# A nanobody against a DUF4402 domain-containing protein

## The starting design and how it sits

The starting design is a 122-residue nanobody that lies mainly across the β-strands of its target, a DUF4402 domain-containing protein.

Target sequence: MSNTYNIGTSNGQVSLSVDITTVGLAASRASVLIVSDNSPGVPVAHSVDATGDIANQAIGKGTFLKGKRLTVFTLVNLTGTDPESRATEAAAIRGSYTLSGGNDGTKTFNSPLKSYQDPSCYVIFIIDLV

Starting binder sequence: QVQLQESGGGLVQPGGSLTLSCAASGYTGGKRLMGWFRQAPGKENEGVAAINPKNGFTTYADSVKGRFTISRDNAKDTVYLRMNSLKPEDTAIYYCASFIIDVRRMGVNDYWGQGTQVTVSS

Predicted structure:
């Protein structure tokens, strides 16, 4: 089961911050989807530079978000010049994900899945909005 | 529809070993990735290990490196998590997860098993 963020019953605006720590070149996209698989996600935020960061972007109001799954996908292009240095670079990548505006208030998560895909690394964060 | 079924959880003494299995079915196209997550009481769901079934690359959380090994059996579409040198802090519900990734659209669809309990206690 993925992590949860409690939206509650309010229809307030929810915001997302993503802080990617990497020496590589990163891009991030956040989408919300219905858990019933294969449906395309609705994009709600994305990074605007090569840090991969998302700076406190509004992702929707509670009635839109409740019951959906938020996914944050980050693609990191690794800069190491050989496979060993790229693997070390990938191991050092960190992601921090902050949600605010729902019933849980401001809450930060730090445990994305990293998947080394030489010469890239995927960083995947998934959370249920309940 | 991707379906995942975990097995192999249980109670084990500190220092002991367990192997978890996750059988997968229902894959369609796209890049896919399989992995294990765990959630202990009061903690966030933590990625433990991942394997790319196509190219075999593996990734581990720092807390389990050297003790856990993820592997696959492509003929059975099954991944395994071999857990050695278990510690009380490894106590958690372990979830198998699969991801279908569309890199061009930067999209991911995720599929989860129902979880299997691992308890490390004397």
């Amino acid at each position: 089961m993925s992590n949860t963020y409690n939206i509650g019953t309010s229809n307030g605006q929810v915001s997302l911050s993503v802080d990617i720590t990497t020496v590589g070149l990163a891009a991030s996209r956040a989408s919300v989807l219905i858990v019933s698989d294969n449906s395309p996600g609705v994009p709600v935020a994305h990074s605007v530079d090569a840090t991969g960061d998302i700076a406190n972007q509004a992702i929707g109001k509670g009635t839109f978000l409740k019951g959906k799954r938020l996914t944050v996908f980050t693609l990191v292009n690794l800069t190491g010049t050989d496979p060993e240095s790229r693997a070390t670079e990938a191991a050092a990548i960190r992601g921090s994900y902050t949600l605010s505006g729902g019933n849980d208030g401001t809450k930060t998560f730090n445990s994305p899945l990293k998947s080394y895909q030489d010469p890239s690394c995927y960083v995947i964060f998934i959370i249920d909005l309940v | 529809q991707v379906q995942l079924q975990e097995s192999g959880g249980g109670l084990v003494q500190p220092g002991g070993s367990l192997t978890l299995s996750c059988a997968a079915s229902g894959y369609t196209g796209g890049k896919r990735l399989m992995g294990w997550f765990r959630q202990a009481p009061g903690k966030e769901n933590e990625g433990v290990a991942a394997i790319n079934p196509k190219n075999g690359f593996t990734t581990y959380a720092d807390s389990v490196k050297g003790r856990f090994t993820i592997s696959r059996d492509n003929a059975k579409d099954t991944v395994y998590l071999r857990m050695n040198s278990l510690k009380p802090e490894d106590t958690a519900i372990y979830y198998c997860a699969s991801f279908i990734i569309d890199v061009r659209r930067m999209g991911v669809n995720d599929y989860w098993g129902q979880g299997t309990q691992v308890t490390v206690s004397s």

All structures and outcomes here come from computation rather than experiment. Residues are numbered sequentially along each chain, without an antibody numbering scheme.

The binder's CDR3 covers a largely hydrophobic surface: F99 rests on target L113, I124 and I126, I101 on target F73 and Y122, and M106 on target A27, S28, R29 and F73. Binder D110 forms a salt bridge with target R69. CDR2 follows the target from K114 to D118, while L33 in CDR1 touches target S115. The framework contributes too, through residues such as F37, E44 and D62.

Every mutation is in the binder. Each variant is made from the best design so far and compared with it.

## L33F/F99W

At first look, L33F/F99W seems to hurt predicted binding. Binder F33 still touches target S115. W99 keeps target L113 and gains a hydrogen bond to S115, but leaves I124 and I126, and the whole pose shifts. The larger rings may not fit the original arrangement, though neither can be blamed alone.

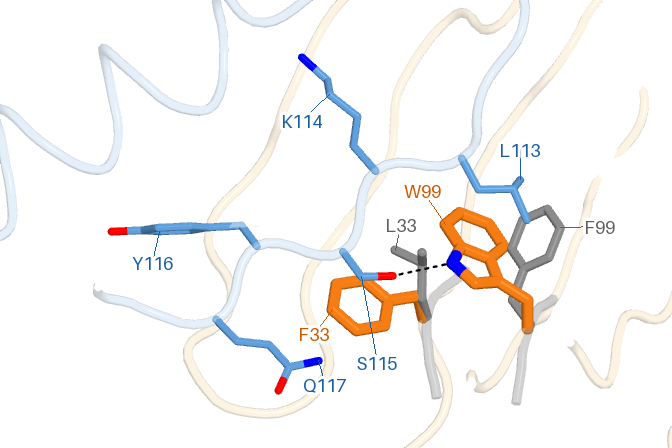
L33F/F99W near target L113 to Q117, with the old binder laid onto the new pose, old side chains in gray, new ones in orange and target residues in blue. In every panel, a dashed line is a polar contact in that particular model; only those that persist from model to model count as bonds in the text.

## N109I

Under N109I, modelled binding is essentially unaffected. Binder N109 hydrogen-bonds to the backbone of target S39, whereas isoleucine lies against the target loop at N38, S39 and P40. The new packing may roughly repay the lost bond, and the mutation is not kept.

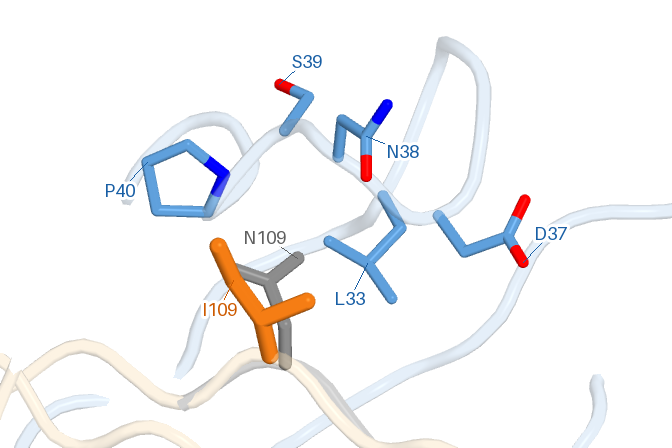
N109I beside target D37, N38, S39 and P40.

## I101G

In terms of predicted binding, I101G makes the binder far inferior to the starting design. The isoleucine sits against target F73 and Y122, and without it no reliable complex emerges. Glycine has no side chain to cover those rings, and it may also make CDR3 too flexible.

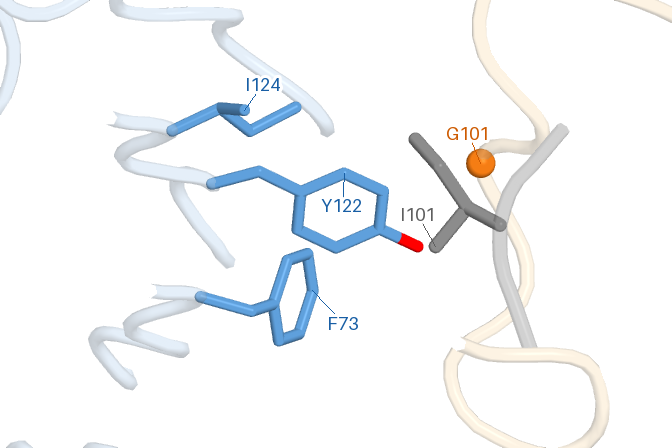
I101G laid onto the earlier pose, with target F73, Y122 and I124.

## F57K/F99Y

For the binder carrying F57K/F99Y, computed association is strongly disfavored. Binder F57 normally meets target Y116 and D118, and F99 the target's L113, I124 and I126. The variant cannot be placed with confidence. Losing the ring at 57 or pushing a hydroxyl into the hydrophobic patch at 99 could each be responsible.

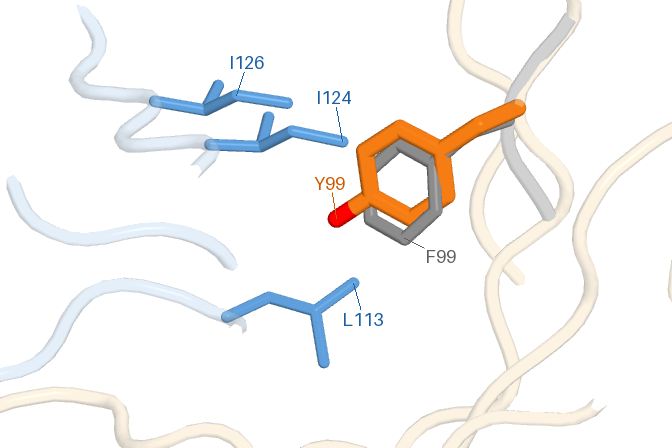
F99Y with target L113, I124 and I126.

## L33P/N52D

With L33P/N52D, the complex is predicted to form less readily. Binder P33 loses the contact with target S115, while D52 keeps a hydrogen bond to target Q117. Binder T59 switches its hydrogen bond from the backbone of target Y116 to that of K114, and binder F99 leaves target I124. Proline may disturb the local structure, but this pair does not isolate its effect.

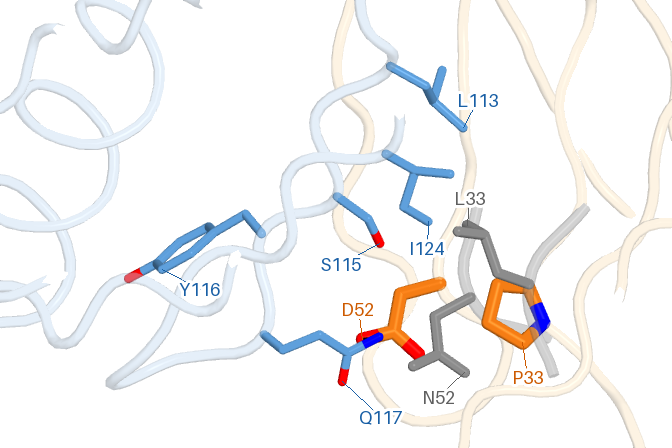
L33P/N52D with target L113, S115, Y116, Q117 and I124.

## A50W/N52Y

Incorporating A50W/N52Y is expected to reduce affinity sharply. Binder A50 fits against target L113, and N52 hydrogen-bonds to target Q117. With large aromatics at both positions the binding mode becomes uncertain, plausibly because there is too little room against this strand.

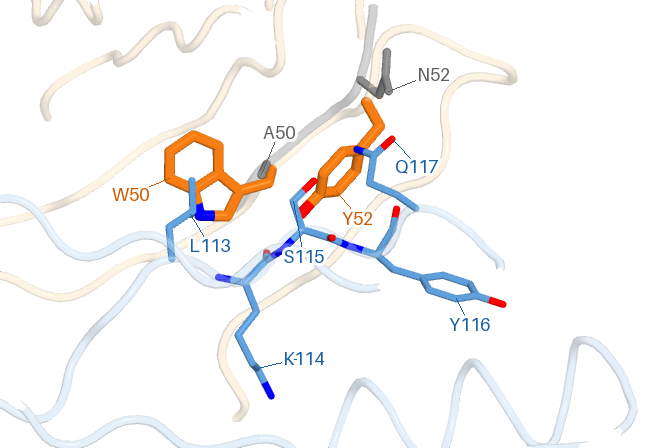
A50W/N52Y laid onto the earlier pose, along target L113 to Q117.

## T59R

A quick assessment of T59R suggests that it badly hurts predicted binding. Binder T59 leans on target K114 and hydrogen-bonds to the backbone of Y116, but the variant finds no convincing pose. Arginine is probably too long to reproduce that bond, and it brings a positive charge near the target lysine.

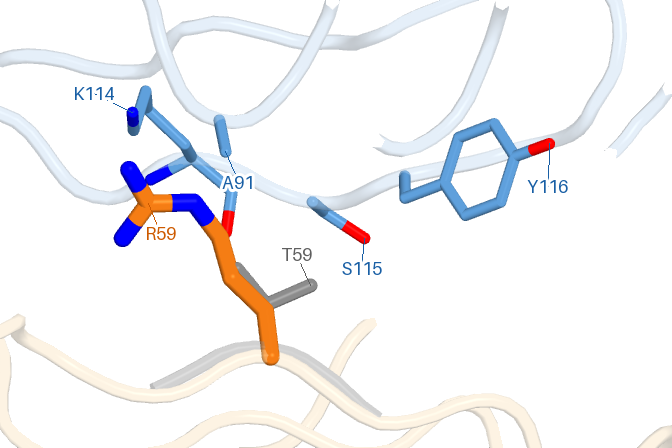
T59R laid onto the earlier pose, with target A91, K114, S115 and Y116.

## N109Q

Under N109Q, modelled binding is better. The glutamine gives up the hydrogen bond to target S39 and makes no persistent contact of its own. Binder V108 moves from target T71 to F73, but it does the same in the neutral N109I variant, so the contacts do not explain the gain. N109Q is carried forward as the best design so far.

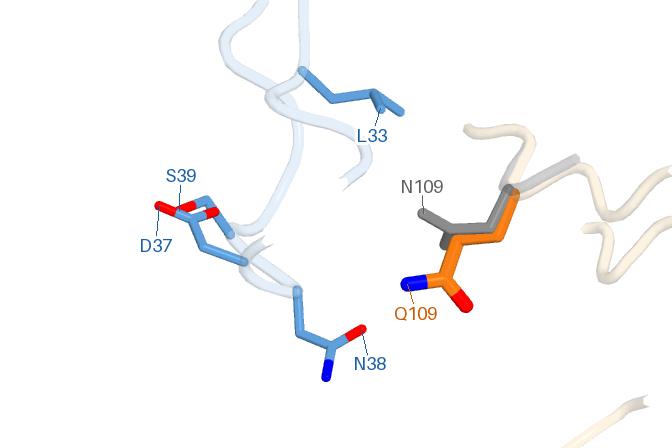
N109Q near target L33, D37, N38 and S39.

## M106I/D110W

In predicted binding, M106I/D110W falls far below the best design so far. In that design, binder M106 stretches over target A27, S28, R29, F73 and L75, while D110 pairs with target R69 and touches I126. The variant has no dependable pose. Branched isoleucine may lack methionine's reach, and tryptophan may crowd the target arginine.

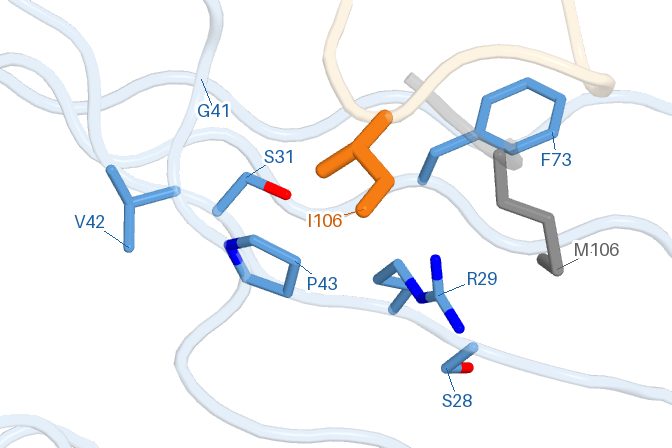
M106I laid onto the earlier pose, with target residues including S28, R29 and F73.

## D110Q

For the binder carrying D110Q, computed association is on par with the best design so far. Glutamine replaces the salt bridge and the packing against target I126 with hydrogen bonds to target R69 and T71, and binder L33 loses target S115. The mutation is not kept, but it suggests that position 110 does not need a negative charge.

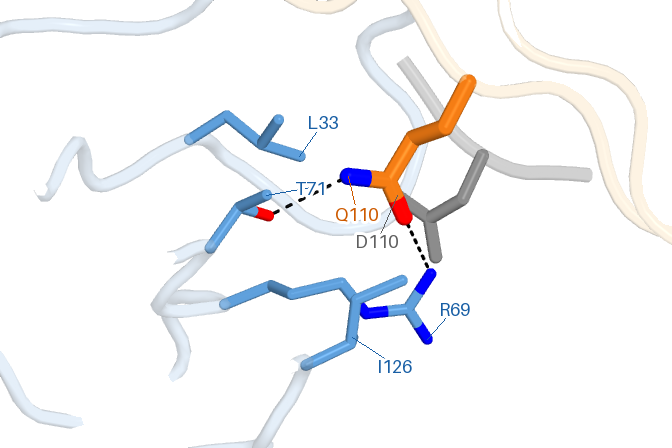
D110Q with target L33, R69, T71 and I126.

## L33Y/F57V

With L33Y/F57V, the complex is expected to form much less readily. Tyrosine adds bulk where binder L33 meets target S115, and valine removes the broad ring that lies against target Y116 and D118. Either could be costly, and the modelled structure is too uncertain to separate them.

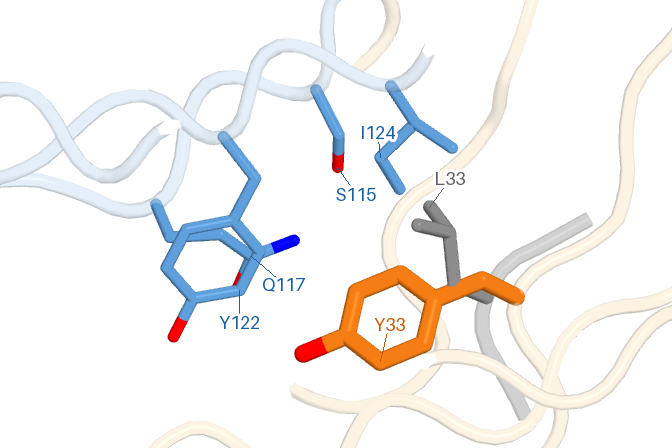
L33Y with target S115, Q117, Y122 and I124.

## L33F/T59P

Incorporating L33F/T59P greatly reduces predicted affinity, leaving no trustworthy pose. Proline cannot donate the hydrogen bond that binder T59 makes to the backbone of target Y116, and it may distort the binder's strand. Phenylalanine near target S115 may also contribute, though it has appeared only alongside other mutations.

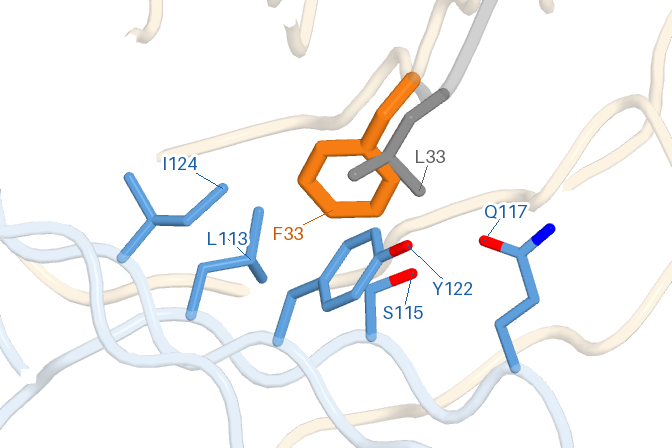
L33F with target L113, S115, Q117, Y122 and I124.

## L33E

On inspection, L33E seems to hurt predicted binding severely. Binder E33 gains a hydrogen bond to target S115, but binder G47 and T59 lose theirs to the backbone of target S111 and Y116, respectively. A likely cause is the cost of partly burying a charge with no opposite charge to meet it. A new hydrogen bond does not by itself make a better interface.

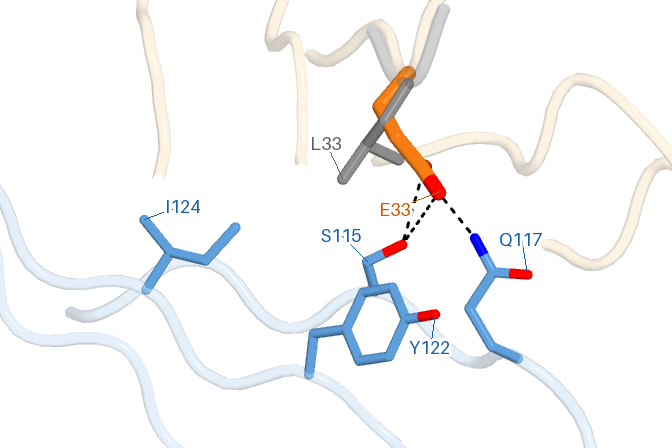
L33E with target S115, Q117, Y122 and I124.

## M106E/D110Y

Under M106E/D110Y, modelled binding is far worse, and the binder's placement is unresolved. Glutamate would put a charge where methionine covers target F73 and L75, while tyrosine would put a bulky ring beside target R69. As with M106I/D110W, the two effects cannot be separated.

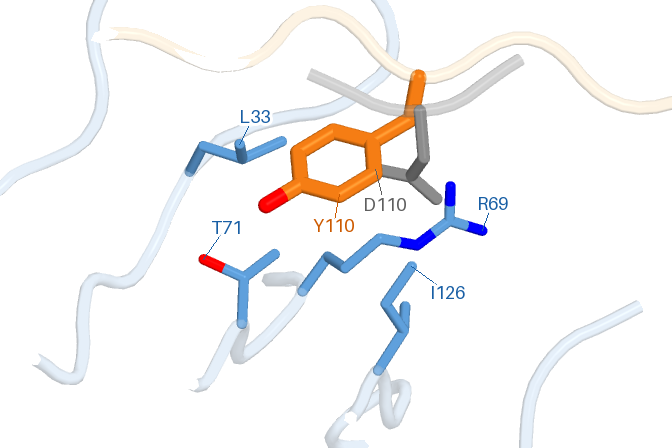
D110Y laid onto the earlier pose, with target L33, R69, T71 and I126.

## L33I/D110N

In terms of predicted binding, L33I/D110N makes the binder superior to the best design so far. Binder I33 touches target Q117 in place of S115. Binder N110 trades the salt bridge for a hydrogen bond to target R69 and stays against I126, while binder N52 and F57 lose contacts with target Y116. Both mutations roughly preserve size and may refine the fit, but neither can take the credit alone. Both are carried forward with N109Q.

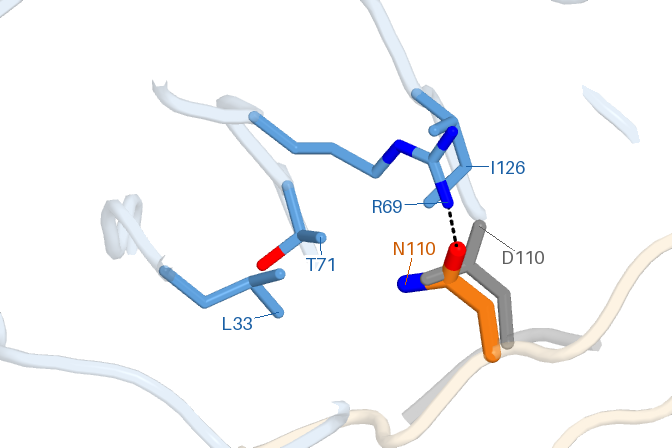
D110N with target L33, R69, T71 and I126.

## F57W/N110P

For the binder carrying F57W/N110P, computed association is favored over the best design so far. Binder W57 covers target Q117 and D118, as the phenylalanine does, but with a broader ring. P110 gives up the hydrogen bond and rests against target R69 and I126. Binder N55 and Y111 gain hydrogen bonds to target Q117 and N38, respectively, although binder I101 leaves target Y122. More aromatic surface, a stiffer CDR3 or both could explain the gain, and both mutations are kept.

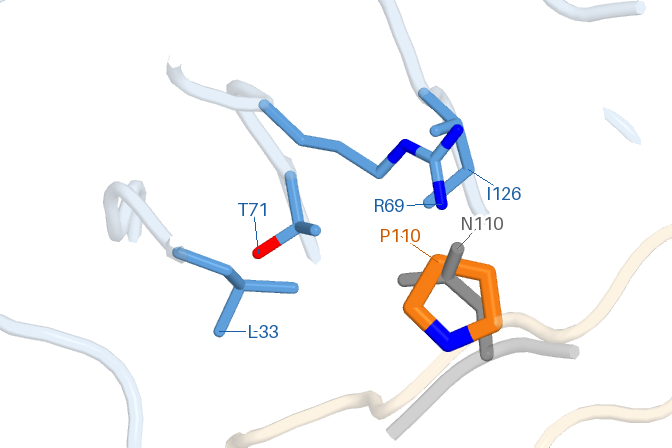
Binder N110P with target L33, R69, T71 and I126.

## N52D/M106F

With N52D/M106F, the complex is predicted to form about as readily. Binder D52 retains the hydrogen bond and packing with target Q117. F106 keeps methionine's contacts and also reaches target L75. Both seem tolerated, although opposing effects could cancel, and neither is kept.

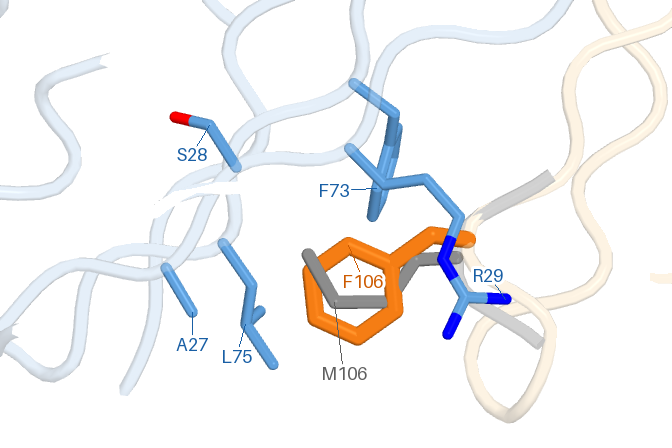
M106F with target A27, S28, R29, F73 and L75.

## The final design

The best design overall carries L33I/F57W/N109Q/D110P relative to the start. It is predicted to bind far better than the starting design, and its interface is modelled with confidence.

Final binder sequence: QVQLQESGGGLVQPGGSLTLSCAASGYTGGKRIMGWFRQAPGKENEGVAAINPKNGWTTYADSVKGRFTISRDNAKDTVYLRMNSLKPEDTAIYYCASFIIDVRRMGVQPYWGQGTQVTVSS

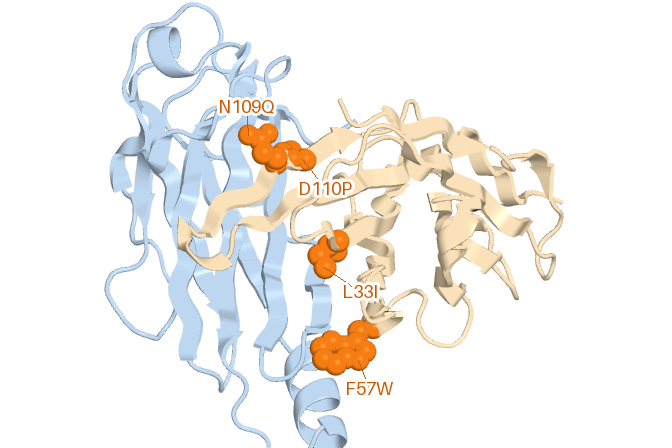
The final complex, with the target in pale blue, the binder in pale orange and the side chains that differ from the start as orange spheres.

## What this target wants from a binder

The predictions favor hydrophobic CDR3 side chains across the target's strands: binder F99 on target L113, I124 and I126, I101 on target F73, and methionine, or perhaps phenylalanine, at 106 over target A27 to R29.

Along target L113 to D118, they favor a close fit. In the binder, that means a medium aliphatic residue at 33, a small one at 50, a compact hydrogen-bonding one at 52, a broad aromatic at 57 and threonine at 59. At the end of CDR3, they favor glutamine at 109, for reasons the contacts leave open, and accept neutral residues at 110, where the best design has proline.

The clearest things to avoid in the binder are glycine at 101, arginine at 59 and glutamate at 33, each strongly disfavored on its own. The predictions also count against aromatics at 33, 50, 52 and 110, larger rings at 99, proline at 33 or 59, loss of the ring at 57, and isoleucine or glutamate at 106. These warnings are less certain, because they rest on paired mutations.